Learning binder design one mutation at a time: a minibinder against an archaeal HTH domain

The target was the HTH iclR-type domain-containing protein from an unclassified Candidatus Micrarchaeota, and the sequence shown may be one domain of it.

Target sequence: MRCRHLFTTDELYSALQDPEHLRVLLYLREKNPRVPLNELAQLLNKNADETFQITAHLTEKGFIEPVNRGFNLNPRARNALNALLQ

Starting binder sequence: LREIYARIRSLTREVFPRVSSRKVTVIFLKLIMMELDDAIRFLRREARKHGASPELVRRLEELLRELAPLEAEEEAEEAAAAGEGGARRRRRRQ

Predicted complex (target, then binder):
């Protein structure tokens, strides 16, 4: 399925206002691909269920995607974050 | 792996048609992130809780069984590549 929603810059900027979403997106930007769920749980100081809720939200928005037992920043989200944070 | 994840996500939605989109996404992520046996136990528990079609559940289990060897193969390939990328000095080992 290649019909994944393409977010606007404004949608990404709005996501960055949530401190937990921001923290995940910045972490994935700094770490190279495939960050496991338990590593994100440690980053956020949350249990697995809480972390699945956050990652599900970011997955639905198209900012991150699952990759082989981990998460990756969507390439367009990486590019947009790089542009915004320069 | 993206194609099979997309098929698993789509079928998960069919298995749980009365469950909210967020909850279905959480179920999907759990199914692909857990070890196979754990994922199947979790799927069967959720399916019973929500009264899911046994036939759709069986099809989703089949997809999860197809996923496991593909993930193992890709992990092995990525570990070899990551060894090269992470330890650049070892690139000369071939």
């Amino acid at each position: 399925m290649r019909c994944r929603h393409l977010f606007t810059t404004d949608e990404l900027y709005s996501a960055l206002q949530d401190p937990e979403h921001l923290r995940v997106l910045l972490y994935l930007r700094e770490k190279n691909p495939r960050v496991p769920l338990n590593e994100l749980a440690q980053l956020l100081n949350k249990n697995a269920d809480e972390t699945f809720q956050i990652t599900a939200h970011l997955t639905e928005k198209g900012f991150i995607e699952p990759v082989n037992r981990g998460f990756n920043l969507n390439p367009r989200a990486r590019n947009a974050l790089n542009a915004l944070l320069q | 792996l993206r194609e099979i994840y997309a098929r698993i996500r789509s079928l998960t939605r069919e298995v749980f048609p009365r469950v909210s989109s967020r909850k279905v996404t959480v179920i999907f992520l759990k199914l692909i992130m857990m070890e196979l046996d754990d994922a199947i136990r979790f799927l069967r528990r959720e399916a019973r809780k929500h009264g899911a079609s046994p036939e759709l559940v069986r099809r989703l289990e089949e997809l999860l069984r197809e996923l496991a060897p593909l993930e193992a193969e890709e992990e092995a390939e990525e570990a070899a590549a990551a060894g090269e990328g992470g330890a650049r000095r070892r690139r000369r080992r071939q």

Every structure and every outcome described here was computed, not measured, and only experiments could confirm the binding effects.

The first step was Met33Phe, on the binder's helix 2. Met33 packed against the target's Phe52, Pro66, Arg69, Gly70 and Phe71, a largely greasy patch. The mutation came out behind the starting design in the prediction, so the start remained the parent sequence. Phe33 kept all of those contacts and added the target's Leu37, so the contact list does not explain the loss. Perhaps the stiffer aromatic ring suited the patch less well than flexible methionine.

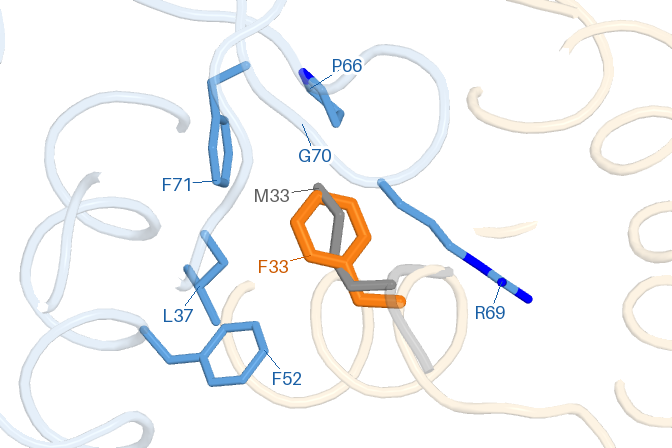
Met33Phe in close-up, with the old side chain in gray, the new one in orange and target residues including Phe52, Pro66 and Phe71 in blue. Each close-up shows one of several predicted models, with close polar atoms joined by dashes; the discussion ignores those that don't recur across predictions.

The second step moved to helix 4 with Glu78Arg. Glu78 formed a salt bridge with the target's Arg34. The variant scored below the parent sequence in the prediction and was dropped. Arg78 now sat close to Arg34 with the same positive charge, and the likely reason is simple: an attraction had been swapped for a repulsion.

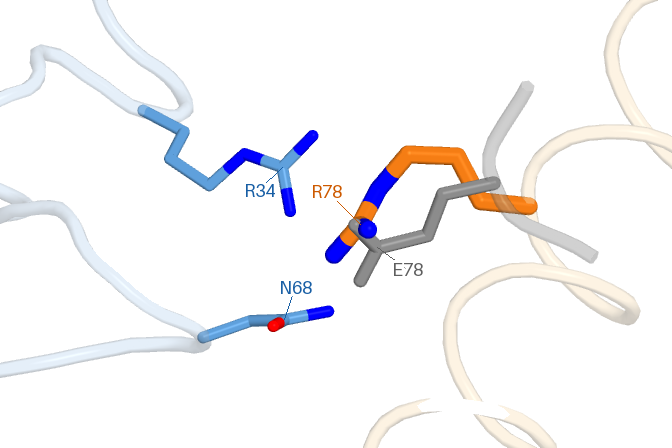
Glu78Arg in close-up, with the target's Arg34 and Asn68.

Step three combined Arg9Phe + Glu71Asn + Glu75Asp. On helix 1, Arg9 only grazed the target's Thr59 and Glu60. On helix 4, Glu71 packed on Asn68 and paired with Arg69, while Glu75 packed on Asn68 and paired with Arg34. The triple variant outperformed the start in silico and became the new parent sequence. Asn71 still packed on Asn68, and Asp75 hydrogen-bonded to Asn68 and took over the salt bridge to Arg69. Phe9 rested on the target's Arg2. Asp75 kept its negative charge beside a basic stretch of target, which may have helped, but the three mutations were never separated.

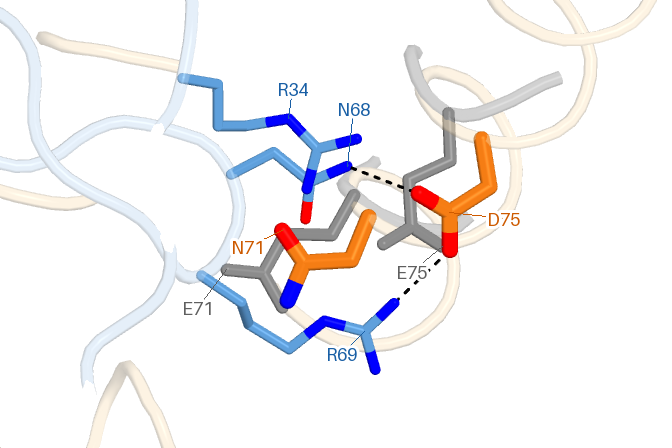
Glu75Asp and Glu71Asn in close-up, with the target's Arg34, Asn68 and Arg69.

Next came Phe9Tyr + Arg22Lys + Glu78Leu. Phe9 lay on the target's Arg2, and Glu78 again paired with Arg34. Arg22, on helix 2, packed on the target's His57 and Glu60, hydrogen-bonded to His57 and formed a salt bridge with Glu60. The modelled interaction got much weaker, and the parent sequence stood. Lys22 retained only a hydrogen bond from its backbone to Glu60, and Leu78 merely brushed Arg34. Leucine has no charge to offer an arginine, so that swap plausibly hurt, though the blame may be shared.

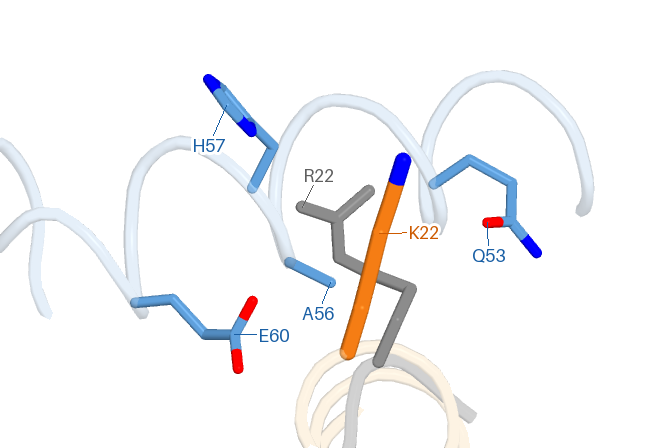
Arg22Lys in close-up, with the target's Gln53, Ala56, His57 and Glu60.

The fifth step was Ser21Thr + Leu29Met, both on helix 2. Ser21 sat at the edge of the target's Glu60, whereas Leu29 was buried against Phe52, Thr55, Ala56, Pro66 and Phe71. The pair fell far behind the parent sequence in the prediction. The model no longer gave a trustworthy placement of the binder, so there were no new contacts to interpret and no way to say which mutation did the damage.

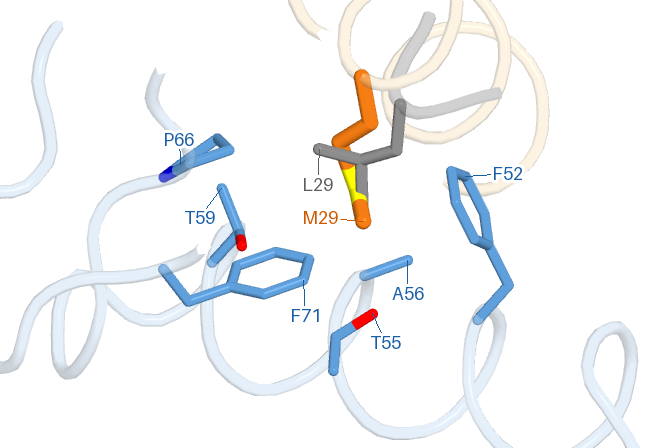
Leu29Met in close-up, with target residues including Phe52, Ala56, Pro66 and Phe71.

Step six returned to position 22 with Arg22Gln + Arg93Asn. Arg22 had the same His57 and Glu60 contacts as before, and Arg93, in the loop near the binder's end, grazed the target's Asn32. This time the variant drew level with the parent sequence in the prediction, which was not enough to replace it. Gln22 gave up the salt bridge but hydrogen-bonded to Gln53, to both its side chain and its backbone, and still packed on His57. A polar side chain that finds new partners may have offset the lost charge.

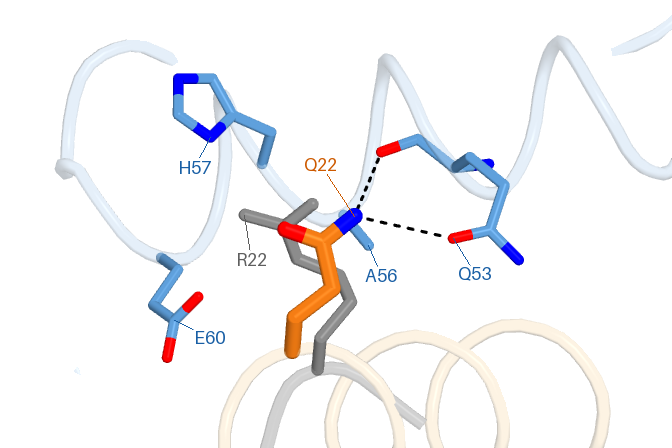
Arg22Gln in close-up, with the target's Gln53, Ala56, His57 and Glu60.

Then a single mutation, Val26Gln, on helix 2. Val26 packed on the target's Phe52 and Gln53. The variant underperformed badly in silico, and the parent sequence was kept. No reliable arrangement of the complex survived. The probable reason is polarity: glutamine is larger and polar, a poor replacement for a small greasy side chain against Phe52.

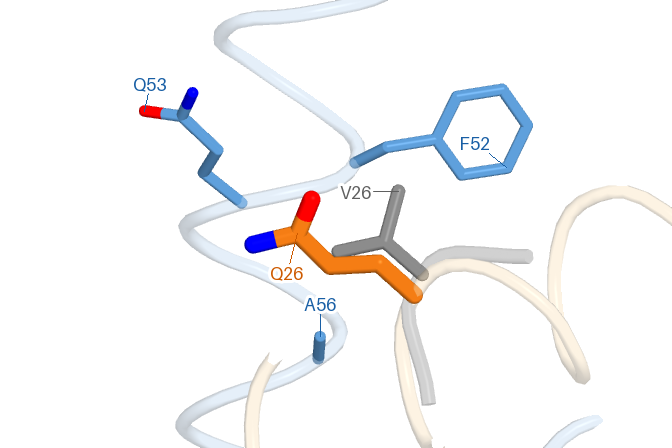
Val26Gln in close-up, with the target's Phe52, Gln53 and Ala56.

Step eight was Leu1Phe + Arg2Thr + Asp75Gln. Leu1 packed on the target's Asn68, Arg2 formed a salt bridge with Glu65, and Asp75 held its hydrogen bond to Asn68 and its salt bridge to Arg69. The triple variant scored far below the parent sequence in the prediction. Phe1 had no lasting contact, Thr2 packed on the target's Arg2, and Gln75 only skimmed Asn68. Two charged pairings had vanished together, a likely cost, but one that cannot be divided among the mutations.

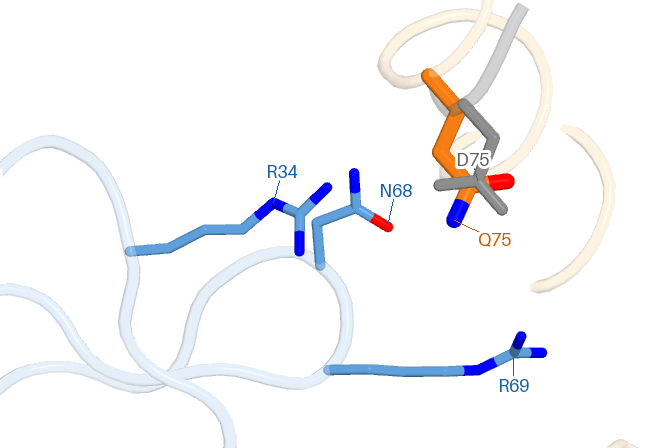
Asp75Gln in close-up, with the target's Arg34, Asn68 and Arg69.

Leu29Asn followed, alone. Leu29 still sat against the target's Phe52, Thr55, Ala56, Pro66 and Phe71, so this put a polar side chain into a mostly greasy setting. It came out ahead in the prediction and became the new parent sequence. Asn29 hydrogen-bonded to Thr59 and kept its packing on Pro66 and Phe71. The binder also shifted: Arg22 gained packing on Ala56 and a backbone hydrogen bond to Glu60, while Leu1 and Tyr5 lost contacts around Pro66 and Asn68. The new polar contact with Thr59 may explain part of the gain.

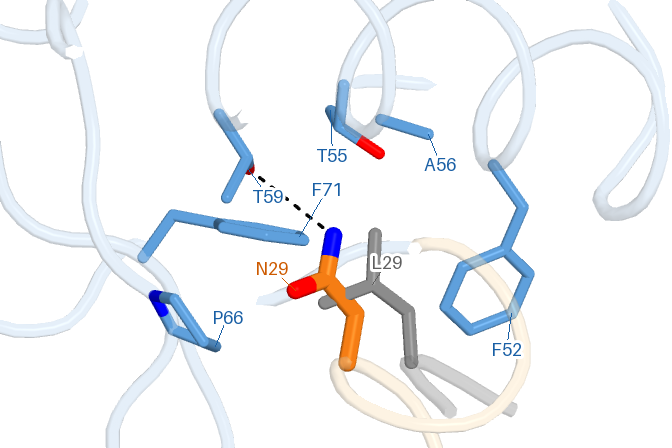
Leu29Asn in close-up, with target residues including Phe52, Thr59, Pro66 and Phe71.

Step ten, Arg2Gln + Phe9Trp, was on helix 1. Arg2 paired with the target's Glu65, and Phe9 by now barely met the target's Arg4. The variant was roughly on a par with the parent sequence in silico, so nothing changed hands. Neither Gln2 nor Trp9 made a lasting contact. The Glu65 salt bridge seemed to contribute little here, perhaps because the exchange lay at the margin of the interface.

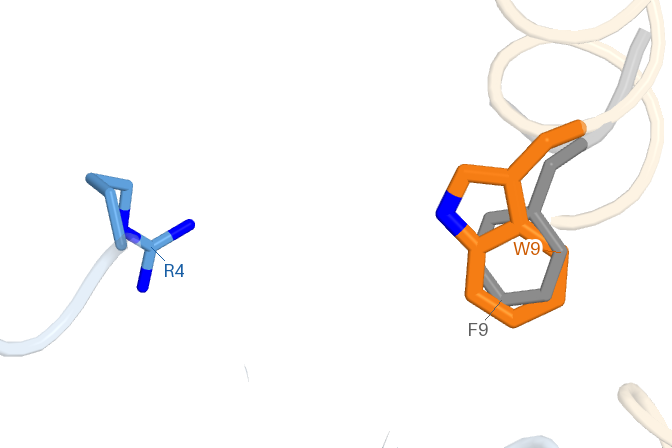
Phe9Trp in close-up, with the target's Arg4.

Next were three helix 2 mutations, Arg22Val + Val26Met + Lys30Glu. Arg22 contacted the target's Ala56, His57 and Glu60, and both Val26 and Lys30 packed on Phe52. The modelled interaction became far weaker, and the parent sequence stayed. The complex had no dependable pose to read. Valine cannot replace arginine's charge or side-chain hydrogen bond, a plausible part of the problem, but the three changes remain entangled.

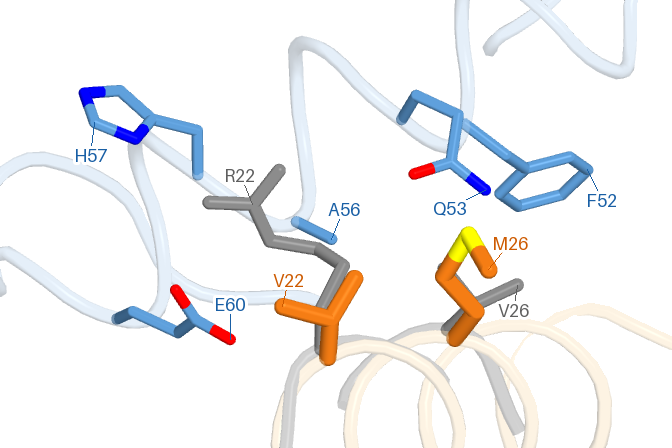
Arg22Val and Val26Met laid onto the earlier design's pose, with target residues including Phe52, His57 and Glu60.

Step twelve was Arg2Asn + Arg91Glu. Arg2 still paired with the target's Glu65, and Arg91, on helix 5, just reached Asn32. The prediction put the variant about even with the parent sequence, which was retained. Asn2 touched the target's Met1 and Arg2 only lightly, and Glu91 touched nothing consistently. Again, losing the Glu65 pairing carried no visible penalty.

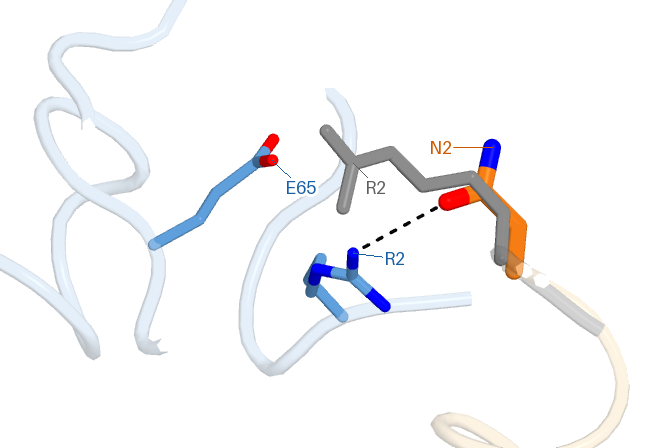
Arg2Asn in close-up, with the target's Arg2 and Glu65.

Then came Thr25Met + Arg92Glu. Thr25, on helix 2, packed on the target's Ala56, Thr59 and Glu60 and hydrogen-bonded to Glu60. Arg92, on helix 5, packed on Asn32. The pair scored far below the parent sequence in the prediction, without a believable pose. Methionine is bulkier than threonine and lacks its hydroxyl, which may have mattered at such a close contact, though Arg92Glu cannot be excluded.

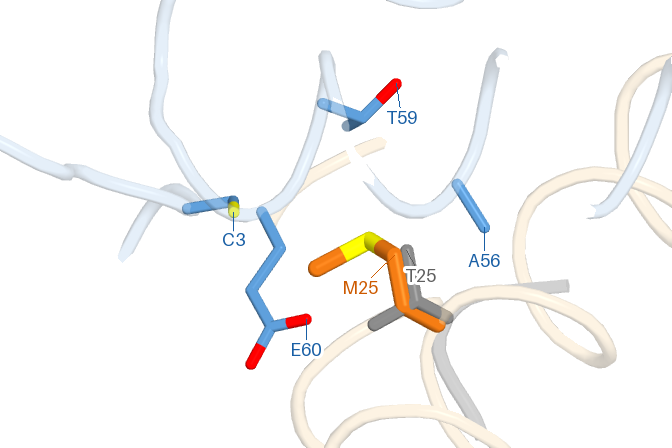
Thr25Met in close-up, with the target's Cys3, Ala56, Thr59 and Glu60.

Step fourteen was Ala6Gln, on helix 1, where Ala6 scarcely met the target's Met1. Predicted binding was essentially unchanged, and the parent sequence was kept. Gln6 made no lasting contact, consistent with a position that has little to do with the target.

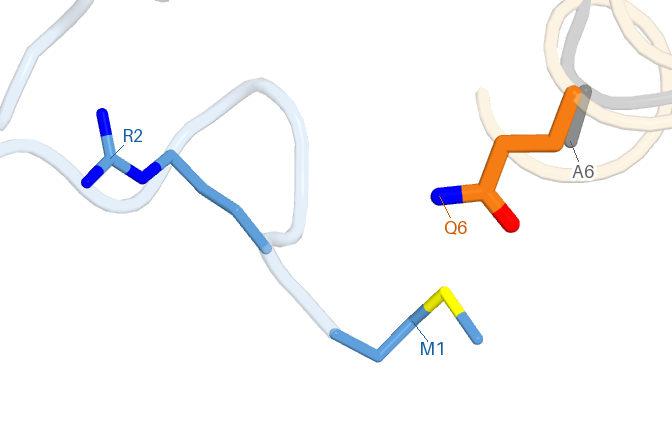
Ala6Gln in close-up, with the target's Met1 and Arg2.

The next step joined Lys30Leu + Ile32His + Glu74Asp. Lys30 packed on the target's Phe52, Ile32 on Pro66 and Val67, and Glu74, on helix 4, formed a salt bridge with Arg34. The variant trailed the parent sequence by a wide margin in silico. Its pose was too uncertain to interpret, so no cause could be assigned.

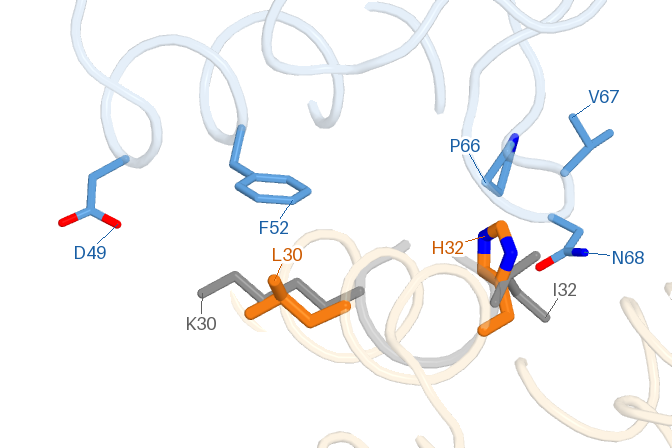
Lys30Leu and Ile32His laid onto the earlier design's pose, with target residues including Phe52, Pro66 and Val67.

Arg22Met then tested position 22 alone. Arg22 packed on the target's Ala56, His57 and Glu60, hydrogen-bonded to His57 and paired with Glu60. The mutation came out behind in the prediction, and the parent sequence held. Met22 still packed on Ala56 and His57 and kept the backbone hydrogen bond to Glu60, but the side chain's polar contacts were gone, which probably accounts for the drop.

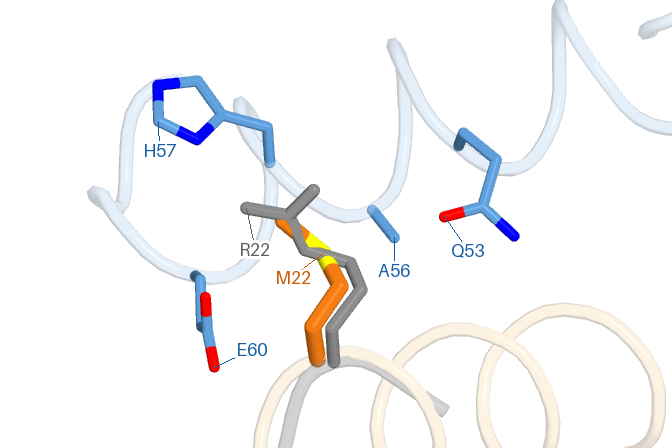
Arg22Met in close-up, with the target's Gln53, Ala56, His57 and Glu60.

Step seventeen brought back Ala6Gln, now with Ile32Gln. Ala6 barely met the target's Met1, and Ile32 packed on Pro66 and Val67. The pair outperformed the parent sequence in silico and replaced it. Gln32 kept Pro66, let go of Val67, and its backbone hydrogen-bonded with the backbone of Arg69, a role Met33 had held before. Tyr5 regained its hydrogen bond to the backbone of Asn68. Since Ala6Gln alone had changed nothing, Ile32Gln probably supplied most of the gain, perhaps because a polar side chain suits this partly polar edge.

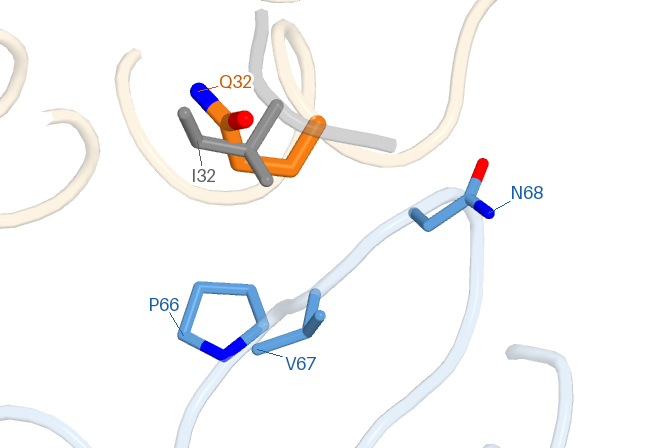
Ile32Gln in close-up, with the target's Pro66, Val67 and Asn68.

After that came Arg22Tyr + Thr25Arg + Asn29Phe. Arg22 and Thr25 held their contacts around the target's Ala56 and Glu60, and Asn29 hydrogen-bonded to Thr59 while packing on Phe52, Pro66 and Phe71. The modelled interaction weakened severely, and the parent sequence stayed. No credible pose remained. Two large aromatics and an extra arginine may simply have been too bulky for this close-packed face, but their effects cannot be separated.

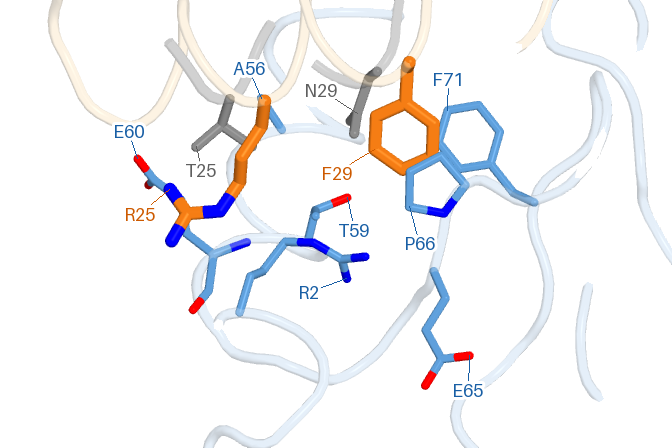
Asn29Phe and Thr25Arg laid onto the earlier design's pose, with target residues including Ala56, Thr59, Glu60 and Phe71.

The last step was Arg90Trp, on helix 5, where Arg90 had no lasting contact with the target. The prediction showed no meaningful difference, and the parent sequence was kept. Trp90 found no partner either, so there was little reason to expect a change.

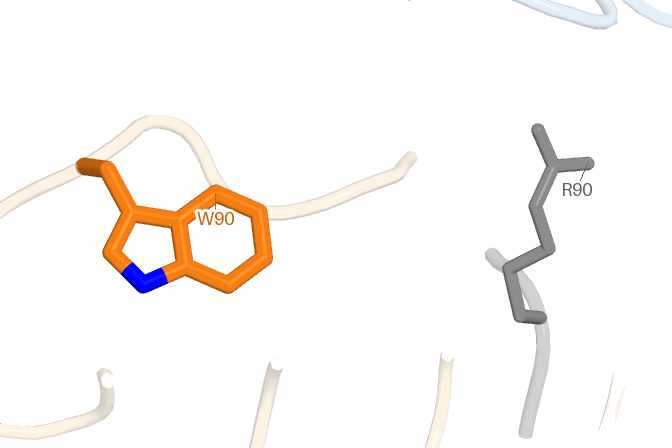
Arg90Trp in close-up, with the old binder laid onto the new pose and no target residue near enough to be drawn.

The best design was therefore the one from step seventeen, carrying Ala6Gln, Arg9Phe, Leu29Asn, Ile32Gln, Glu71Asn and Glu75Asp. It was predicted to bind far better than the start.

Final binder sequence: LREIYQRIFSLTREVFPRVSSRKVTVIFNKLQMMELDDAIRFLRREARKHGASPELVRRLEELLRELAPLNAEEDAEEAAAAGEGGARRRRRRQ

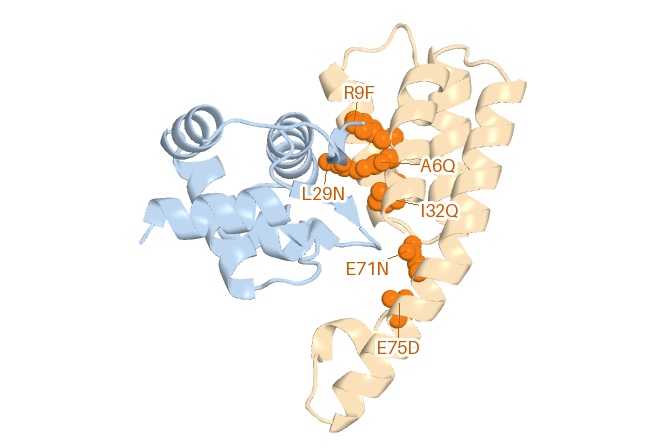
The whole final complex, with the target in pale blue, the binder in pale orange and the side chains that differ from the start as orange spheres.

So what did this target want from a binder? The predictions favored a helix 2 that mixes greasy and polar side chains. Val26 should stay small and greasy against the target's Phe52: glutamine alone failed badly there. Met33 was preferred to phenylalanine over Pro66 and Phe71. Position 22 needed a side chain able to make polar contacts with His57, Glu60 or Gln53: arginine served, glutamine roughly matched it in a pair, and methionine alone fell behind. Asparagine at 29, near Thr59, beat leucine, and glutamine at 32 looked favorable. Thr25 and Lys30 are best left alone, although their replacements were tested only in combinations.

On helix 4, the predictions favored negative charge facing the target's Arg34 and Arg69, from Glu74, Asp75 and Glu78, with Asn71 beside Asn68. A positive charge at 78 is the clearest thing to avoid. Tyr5, Phe28 and Glu35 also touched the target in the final model, but were never tested. Positions 6, 90, 91 and 93 offered little by themselves or in the pairs tried, so effort is better spent on the two contact helices.